Substitutions in a nanobody modelled against the toxin RelE

A phenylalanine set among leucines, a valine and an isoleucine marks a largely hydrophobic patch on the β-strands of the target, the addiction module toxin RelE from Bacteroidota. Loops carrying serine, threonine and tyrosine border the patch. Nothing here was measured in a laboratory: all structures and outcomes are computed predictions.

Target sequence: MVIITKTTIEKYARRHTVAAEPLNTWYATAKAADWGHFPDVRNTFKSADYVGNNRIVFNIKGNDFRLIALVLFSTRTMFILWFGTHAEYDKINKLVGAKNIEYED

Starting nanobody: QVQLVESGGGLVQAGGSLRLSCAASGIIFSDTMMAWYRQDPGKQRALVARILTDGETKYDDSVKGRFTISRDNAKNTVHLQMNSLKPEDTAVYYCNAVDYRRPEDYWGQGTQVTVSS

This is the structural model for those sequences.
């Protein structure tokens, strides 16, 4: 997949140093993948969750962190929308909804 | 309004060459990934070649060494130089754009490439 962008992943890794290796592993795995539809994502990441509006939620470092991406399957591209702790995810999901989180350039 | 306009398709004999062009408007071309896809009847569009904003390229294995993707940021154009064409290269070819500032993809109307034996 084309991931927009690696700089965003590096920023999250610096902000949450305990997640740095899991984030880099996730990035390398996702970059090497060729996902045509959501079942392909679940074959790569068993705990991946489709939350609607092209948003997919990934677990990072077990259940400790969540990553939200917008995936354009037709072009094999994904935009990194959000990263945080499980507790932070529960808050933003209740207030906004994971399917409603927008891309920030 | 974003527009992608393909040109340079047509009929060519096997072993011949074509140069596809795609003119882009309504986007910031320097922040845009460009690609060529092909579509066979009843199938999903398949990547032929992709060029990133930094000039990094990717090719489908079937076209490596025969096709070259290039971009001209001054003219807002992407090209596909198609050499040593085979009958198997016969398809509709689509220009594609992904703007890194917007989570949207854009498509041209397609251009027919037909390679006769």
């Amino acid at each position: 997949m084309v991931i927009i962008t690696k700089t965003t992943i590096e920023k999250y890794a610096r902000r949450h140093t305990v997640a740095a290796e899991p984030l880099n592993t996730w990035y390398a795995t996702a970059k090497a993948a060729d996902w045509g539809h959501f079942p392909d994502v679940r074959n790569t990441f068993k705990s991946a969750d489709y939350v609607g509006n092209n948003r997919i939620v990934f677990n990072i470092k077990g259940n400790d962190f969540r990553l939200i991406a917008l995936v354009l399957f037709s072009t094999r591209t994904m935009f990194i929308l959000w990263f945080g702790t499980h507790a932070e995810y529960d808050k933003i999901n209740k207030l906004v909804g994971a399917k409603n989180i927008e891309y920030e350039d | 309004q974003v527009q992608l306009v393909e040109s340079g398709g047509g009929l060519v004999q096997a072993g011949g060459s074509l140069r596809l062009s795609c003119a882009a408007s309504g986007i910031i071309f320097s922040d845009t990934m460009m690609a060529w896809y092909r579509q066979d009847p009843g199938k999903q569009r398949a990547l032929v070649a992709r060029i990133l904003t930094d000039g990094e390229t990717k090719y489908d294995d079937s076209v490596k060494g025969r096709f070259t993707i290039s971009r001209d940021n001054a003219k807002n154009t992407v090209h596909l130089q198609m050499n040593s064409l085979k009958p198997e290269d016969t398809a509709v070819y689509y220009c594609n754009a992904v703007d890194y500032r917007r989570p949207e993809d854009y498509w041209g109307q397609g251009t027919q490439v037909t390679v006769s034996s």

Numbering is sequential along each chain, with no antibody scheme applied. Initially, the binder's Met33 (CDR1), Arg50 and Leu52 (CDR2) gather around target Val2. CDR3 lies across target Ile4, Leu70, Leu72, Thr75 and Phe79 and reaches the tail at Tyr103, while framework Trp107 rests on target Thr75. Each trial modifies the working design, the best one so far.

Under M33H + E104R, binding is predicted to be better. Binder His33 keeps the methionine's contacts with target Val2 and Thr77 and adds a hydrogen bond to Thr77, whereas CDR3 position 104 only grazes target Leu72 before and after. A polar ring suits a threonine neighbour, although the charge reversal may also contribute. Both substitutions are carried forward.

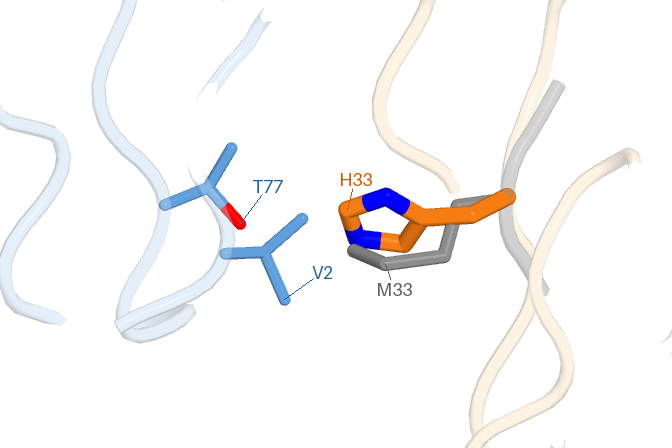
M33H beside target Val2 and Thr77, with the old side chain gray, the new one orange and target residues blue, as in all close-ups. Here and below, any dashes link polar atoms that lie close in one sampled model; the description keeps to bonds found in a majority of the models.

With N96Y + P103L applied in CDR3, binding is presumably much reduced. Binder Asn96 lies at the fringe of target Thr75, and Pro103 sits against target Leu70, Phe79 and Tyr103. The variant has no reliable placement. Leucine is chemically reasonable for that hydrophobic surface, so the bulky tyrosine may be responsible, but the two are not separated.

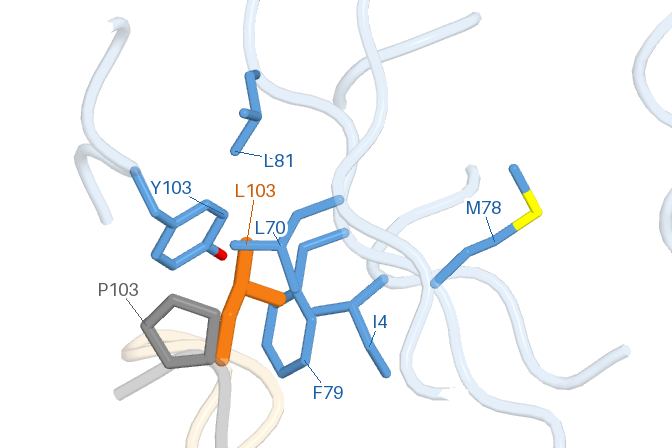
P103L overlaid on the earlier pose, near target Leu70, Phe79, Leu81 and Tyr103.

Predicted binding strength for the N96Y + D105N variant is far lower than for the working design. Binder Asp105, in CDR3, hydrogen-bonds to target Ser74 and contacts Thr75. Asparagine keeps the shape without the charge, yet no dependable complex emerges. Sharing N96Y with the previous trial adds to the suspicion on that substitution.

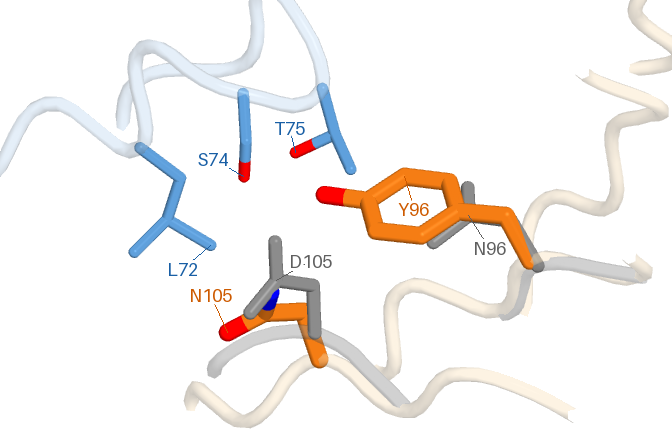
N96Y + D105N overlaid on the earlier pose, near target Leu72, Ser74 and Thr75.

For the R50Y + R101I variant, we would expect much weaker binding. Binder Arg50 leans on target Val2, and Arg101 of CDR3 skims Tyr103 and Asp105 in the target's acidic tail. The variant's position is unresolved. Losing two positive charges, or fitting a rigid ring beside Val2, could be the cause.

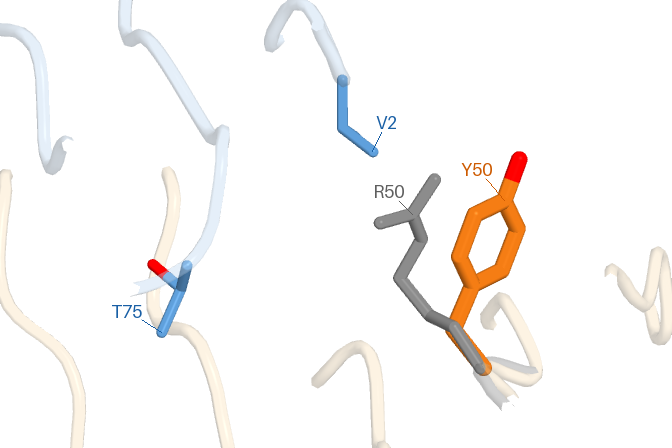
R50Y overlaid on the earlier pose, near target Val2 and Thr75.

With Y100I + R104V in place in CDR3, the modelled target is engaged far worse. Isoleucine meets target Ile4 as the tyrosine does, and position 104 remains marginal. Binder Tyr37 gains a hydrogen bond to the backbone of target Thr75, and Arg101 settles against target Asp105, but His33 loses its packing with Val2 and Thr77. The two β-branched residues may shift how the binder sits.

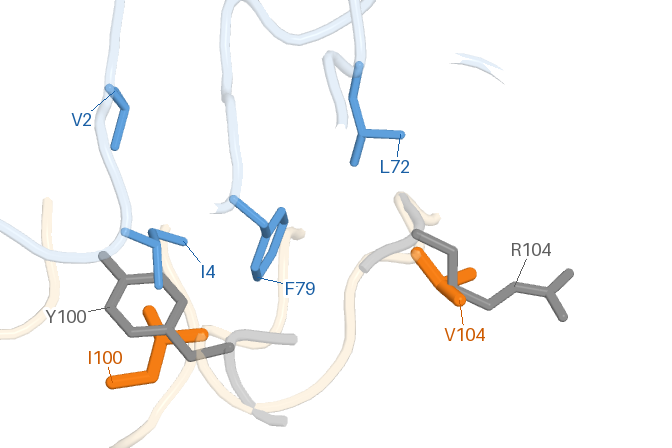
Y100I + R104V with target Val2, Ile4, Leu72 and Phe79.

Under Y100R, predicted binding is far worse. The aromatic ring lying on target Ile4 becomes a flexible, charged chain, and the binder is no longer placed with confidence. This single substitution suggests that the hydrophobic strand is a poor partner for a charge here.

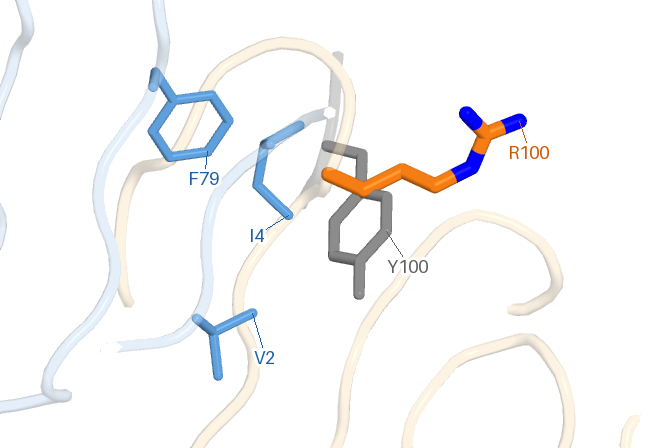
Y100R overlaid on the earlier pose, near target Val2, Ile4 and Phe79.

With R101Y applied, binding is presumably reduced. Like the arginine, the tyrosine only brushes target Tyr103 and Asp105. A salt bridge appears between binder Glu56 and target Lys31, while His33 loses its packing on Thr77. Arginine may offer a longer-range attraction to the acidic tail that tyrosine cannot.

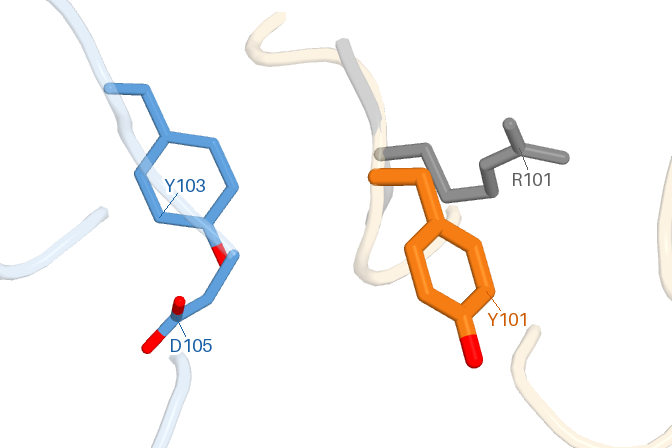
R101Y beside target Tyr103 and Asp105.

Computed binding strength for the P103F + D105T variant seems level with the working design. Binder Phe103 keeps the proline's partners and reaches target Leu81, and Tyr100 gains contact with Phe79. Binder Thr105 stays against target Thr75 but lacks the hydrogen bond to Ser74. A hydrophobic gain may offset a polar loss, and neither substitution is kept.

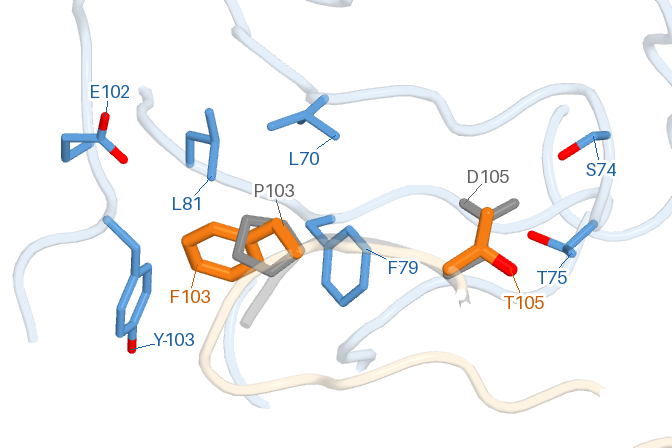
P103F + D105T with target Leu70, Ser74, Thr75, Phe79, Leu81 and Tyr103.

For the Y100V + D105S variant, we would expect far weaker binding. Shorter side chains replace both the ring on target Ile4 and the carboxylate bonded to Ser74, and no trustworthy pose results. Either could matter, though every replacement of binder Tyr100 has now accompanied a large predicted loss.

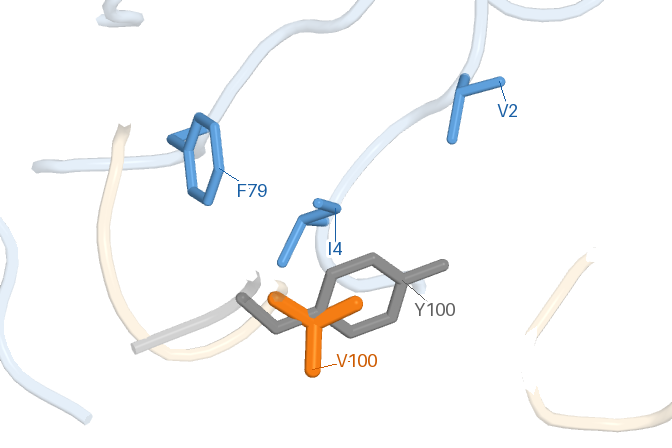
Y100V near target Val2, Ile4 and Phe79.

With N96R in place, the target is predicted to be engaged far worse. Binder Asn96 hardly reaches target Thr75, yet its replacement alone leaves the complex uncertain. Together with the tyrosine variants, this suggests little room for a large side chain at the base of CDR3.

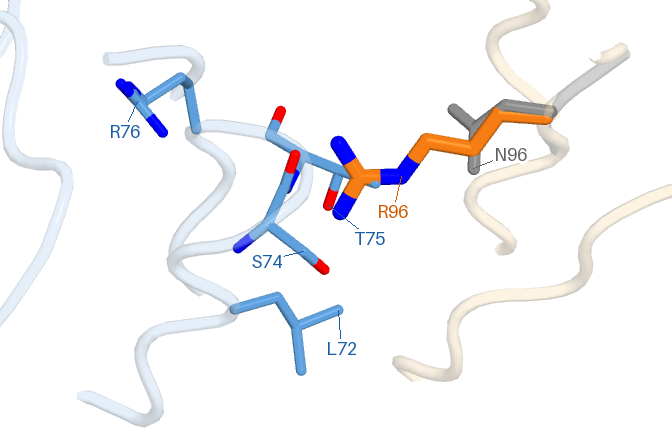
N96R overlaid on the earlier pose, near target Leu72, Ser74, Thr75 and Arg76.

Under T32S + R102F, modelled binding is better. Binder position 32, in CDR1, has no consistent target contact in either form, and position 102, in CDR3, stays at the edge of target Phe79. Elsewhere, binder Asp105 gains a hydrogen bond to target Thr75 as Val98 loses contact with it. The contacts do not clearly explain the gain, which may reflect loop conformation. Both substitutions enter the working design.

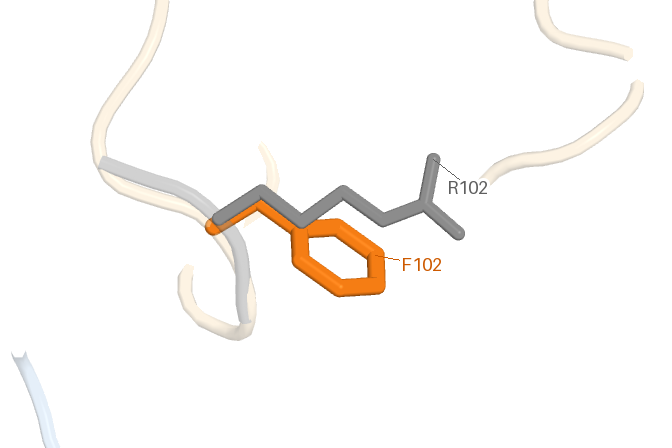
R102F, with no target residue close enough to be drawn.

With D99Y + R104Y applied in CDR3, binding is presumably reduced. The tyrosines remain as peripheral to target Phe79 and Leu72, respectively, as the residues they replace. Binder Val98 gains contact with target Thr75 and Thr77, and Tyr100 with Phe79, but the backbone hydrogen bond between Tyr100 and target Tyr103 disappears. The added packing apparently does not compensate.

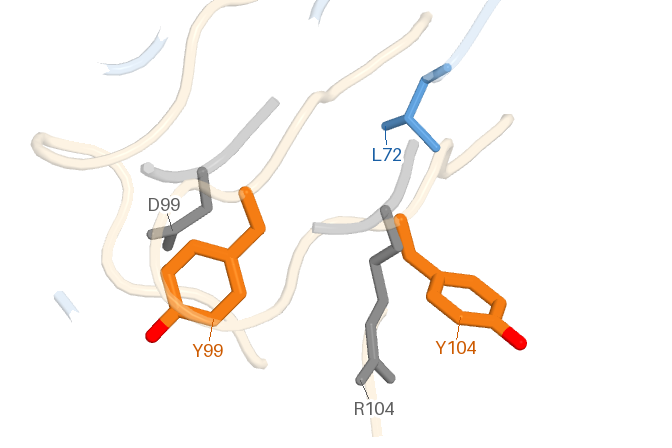
D99Y + R104Y with target Leu72.

Predicted binding strength for the F102N + D105S variant is lower than for the working design. Binder Asn102 gives up the slight contact with target Phe79. Ser105 still hydrogen-bonds to target Thr75, but loses the Ser74 bond and the packing on Leu72 and Thr75, plausibly because it is too short. Binder Val98 and Tyr100 gain the same contacts as in the previous trial, and the backbone bond to target Tyr103 is again lost.

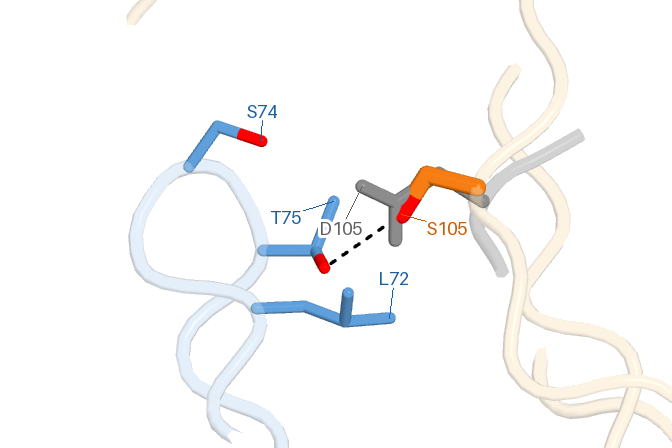
D105S beside target Leu72, Ser74 and Thr75.

For the R101Y variant, now built on the design carrying Ser32 and Phe102, we would expect far weaker binding. Binder Arg101 still only skims target Tyr103 and Asp105, but this time its replacement leaves no credible pose. With the neighbouring arginine already gone, the remaining charge may matter more.

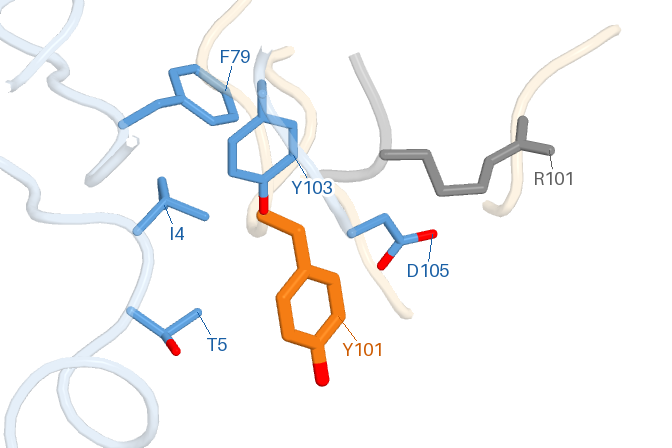
R101Y overlaid on the earlier pose, near target Ile4, Phe79, Tyr103 and Asp105.

With V98Y + F102M in place, the modelled target is engaged much worse. Binder Val98, in CDR3, sits directly on target Phe79, while Phe102 is peripheral to it. The variant cannot be placed reliably. Crowding by tyrosine in a space suited to valine is plausible, although the methionine's part is unknown.

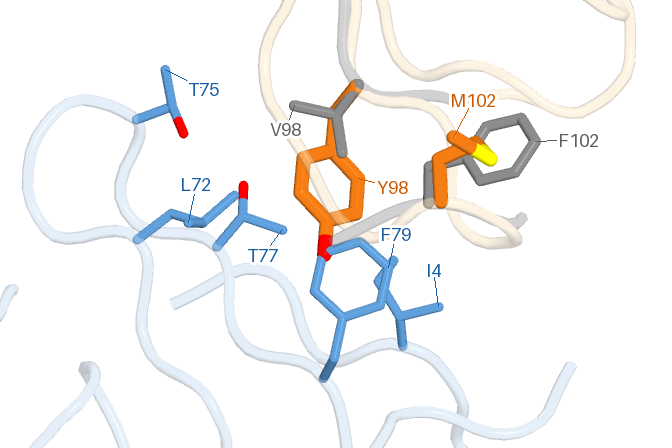
V98Y + F102M overlaid on the earlier pose, near target Thr75, Thr77 and Phe79.

Under L52F + P103D, predicted binding is far worse. The pair enlarges the binder leucine on target Val2 and puts a carboxylate where proline meets target Leu70, Phe79 and Tyr103. No convincing complex forms in the prediction. Burying a charge among those residues should be costly, but the phenylalanine may share the responsibility.

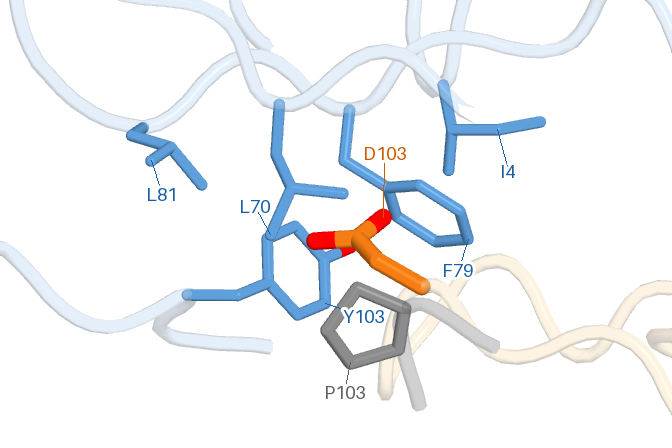
P103D overlaid on the earlier pose, near target Leu70, Phe79, Leu81 and Tyr103.

With P103M applied, binding is presumably enhanced. Binder Met103 retains target Leu70, Phe79 and Tyr103 and extends to Leu81. Val98 gains contact with target Thr75 and Thr77, and Tyr100 with Phe79, this time with the backbone bond to target Tyr103 intact. A flexible hydrophobic chain seems to fill the patch more fully than proline. Phenylalanine also reached Leu81, but in a variant lacking binder Asp105. P103M is kept.

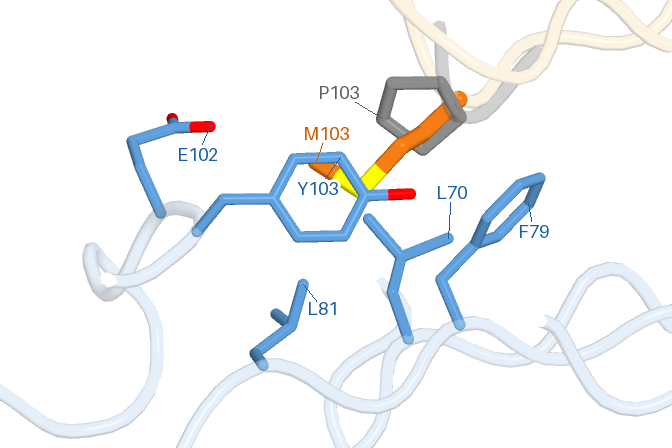
P103M with target Leu70, Phe79, Leu81, Glu102 and Tyr103.

The best design overall carries T32S + M33H + R102F + P103M + E104R. It has a confidently modelled interface and is predicted to bind far better than the starting nanobody.

Final nanobody: QVQLVESGGGLVQAGGSLRLSCAASGIIFSDSHMAWYRQDPGKQRALVARILTDGETKYDDSVKGRFTISRDNAKNTVHLQMNSLKPEDTAVYYCNAVDYRFMRDYWGQGTQVTVSS

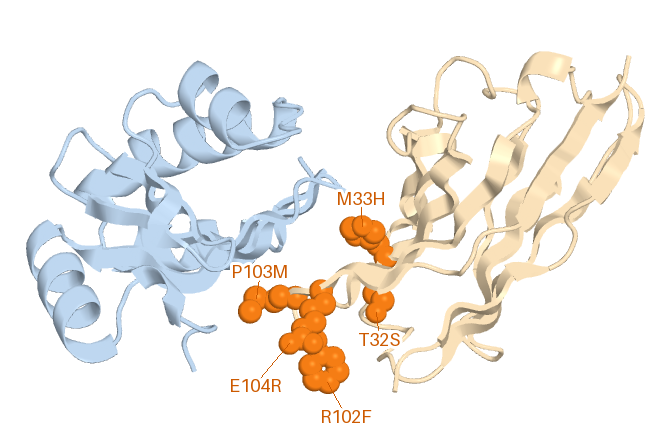
The whole final complex, with the target pale blue, the binder pale orange and side chains that differ from the start as orange spheres.

Against this target, the predictions favor hydrophobic coverage of the strands around Phe79: a compact valine at binder position 98, tyrosine at 100 over target Ile4, and a long, flexible methionine at 103 reaching target Leu70 and Leu81. They favor polar partners at the border, with binder His33 bonded to target Thr77, binder Asp105 to Ser74 and Thr75, and the Tyr100 backbone to target Tyr103. Binder Arg50 and Leu52 cover target Val2, Trp107 rests on Thr75, and arginine at 101 is preferred to tyrosine near the acidic tail. The predictions disfavor large residues at binder position 96 and the tested replacements of Tyr100. On the weaker evidence of paired substitutions, they also disfavor aromatic bulk at 50, 52 or 98, a negative charge at 103, and shortening Asp105 to serine.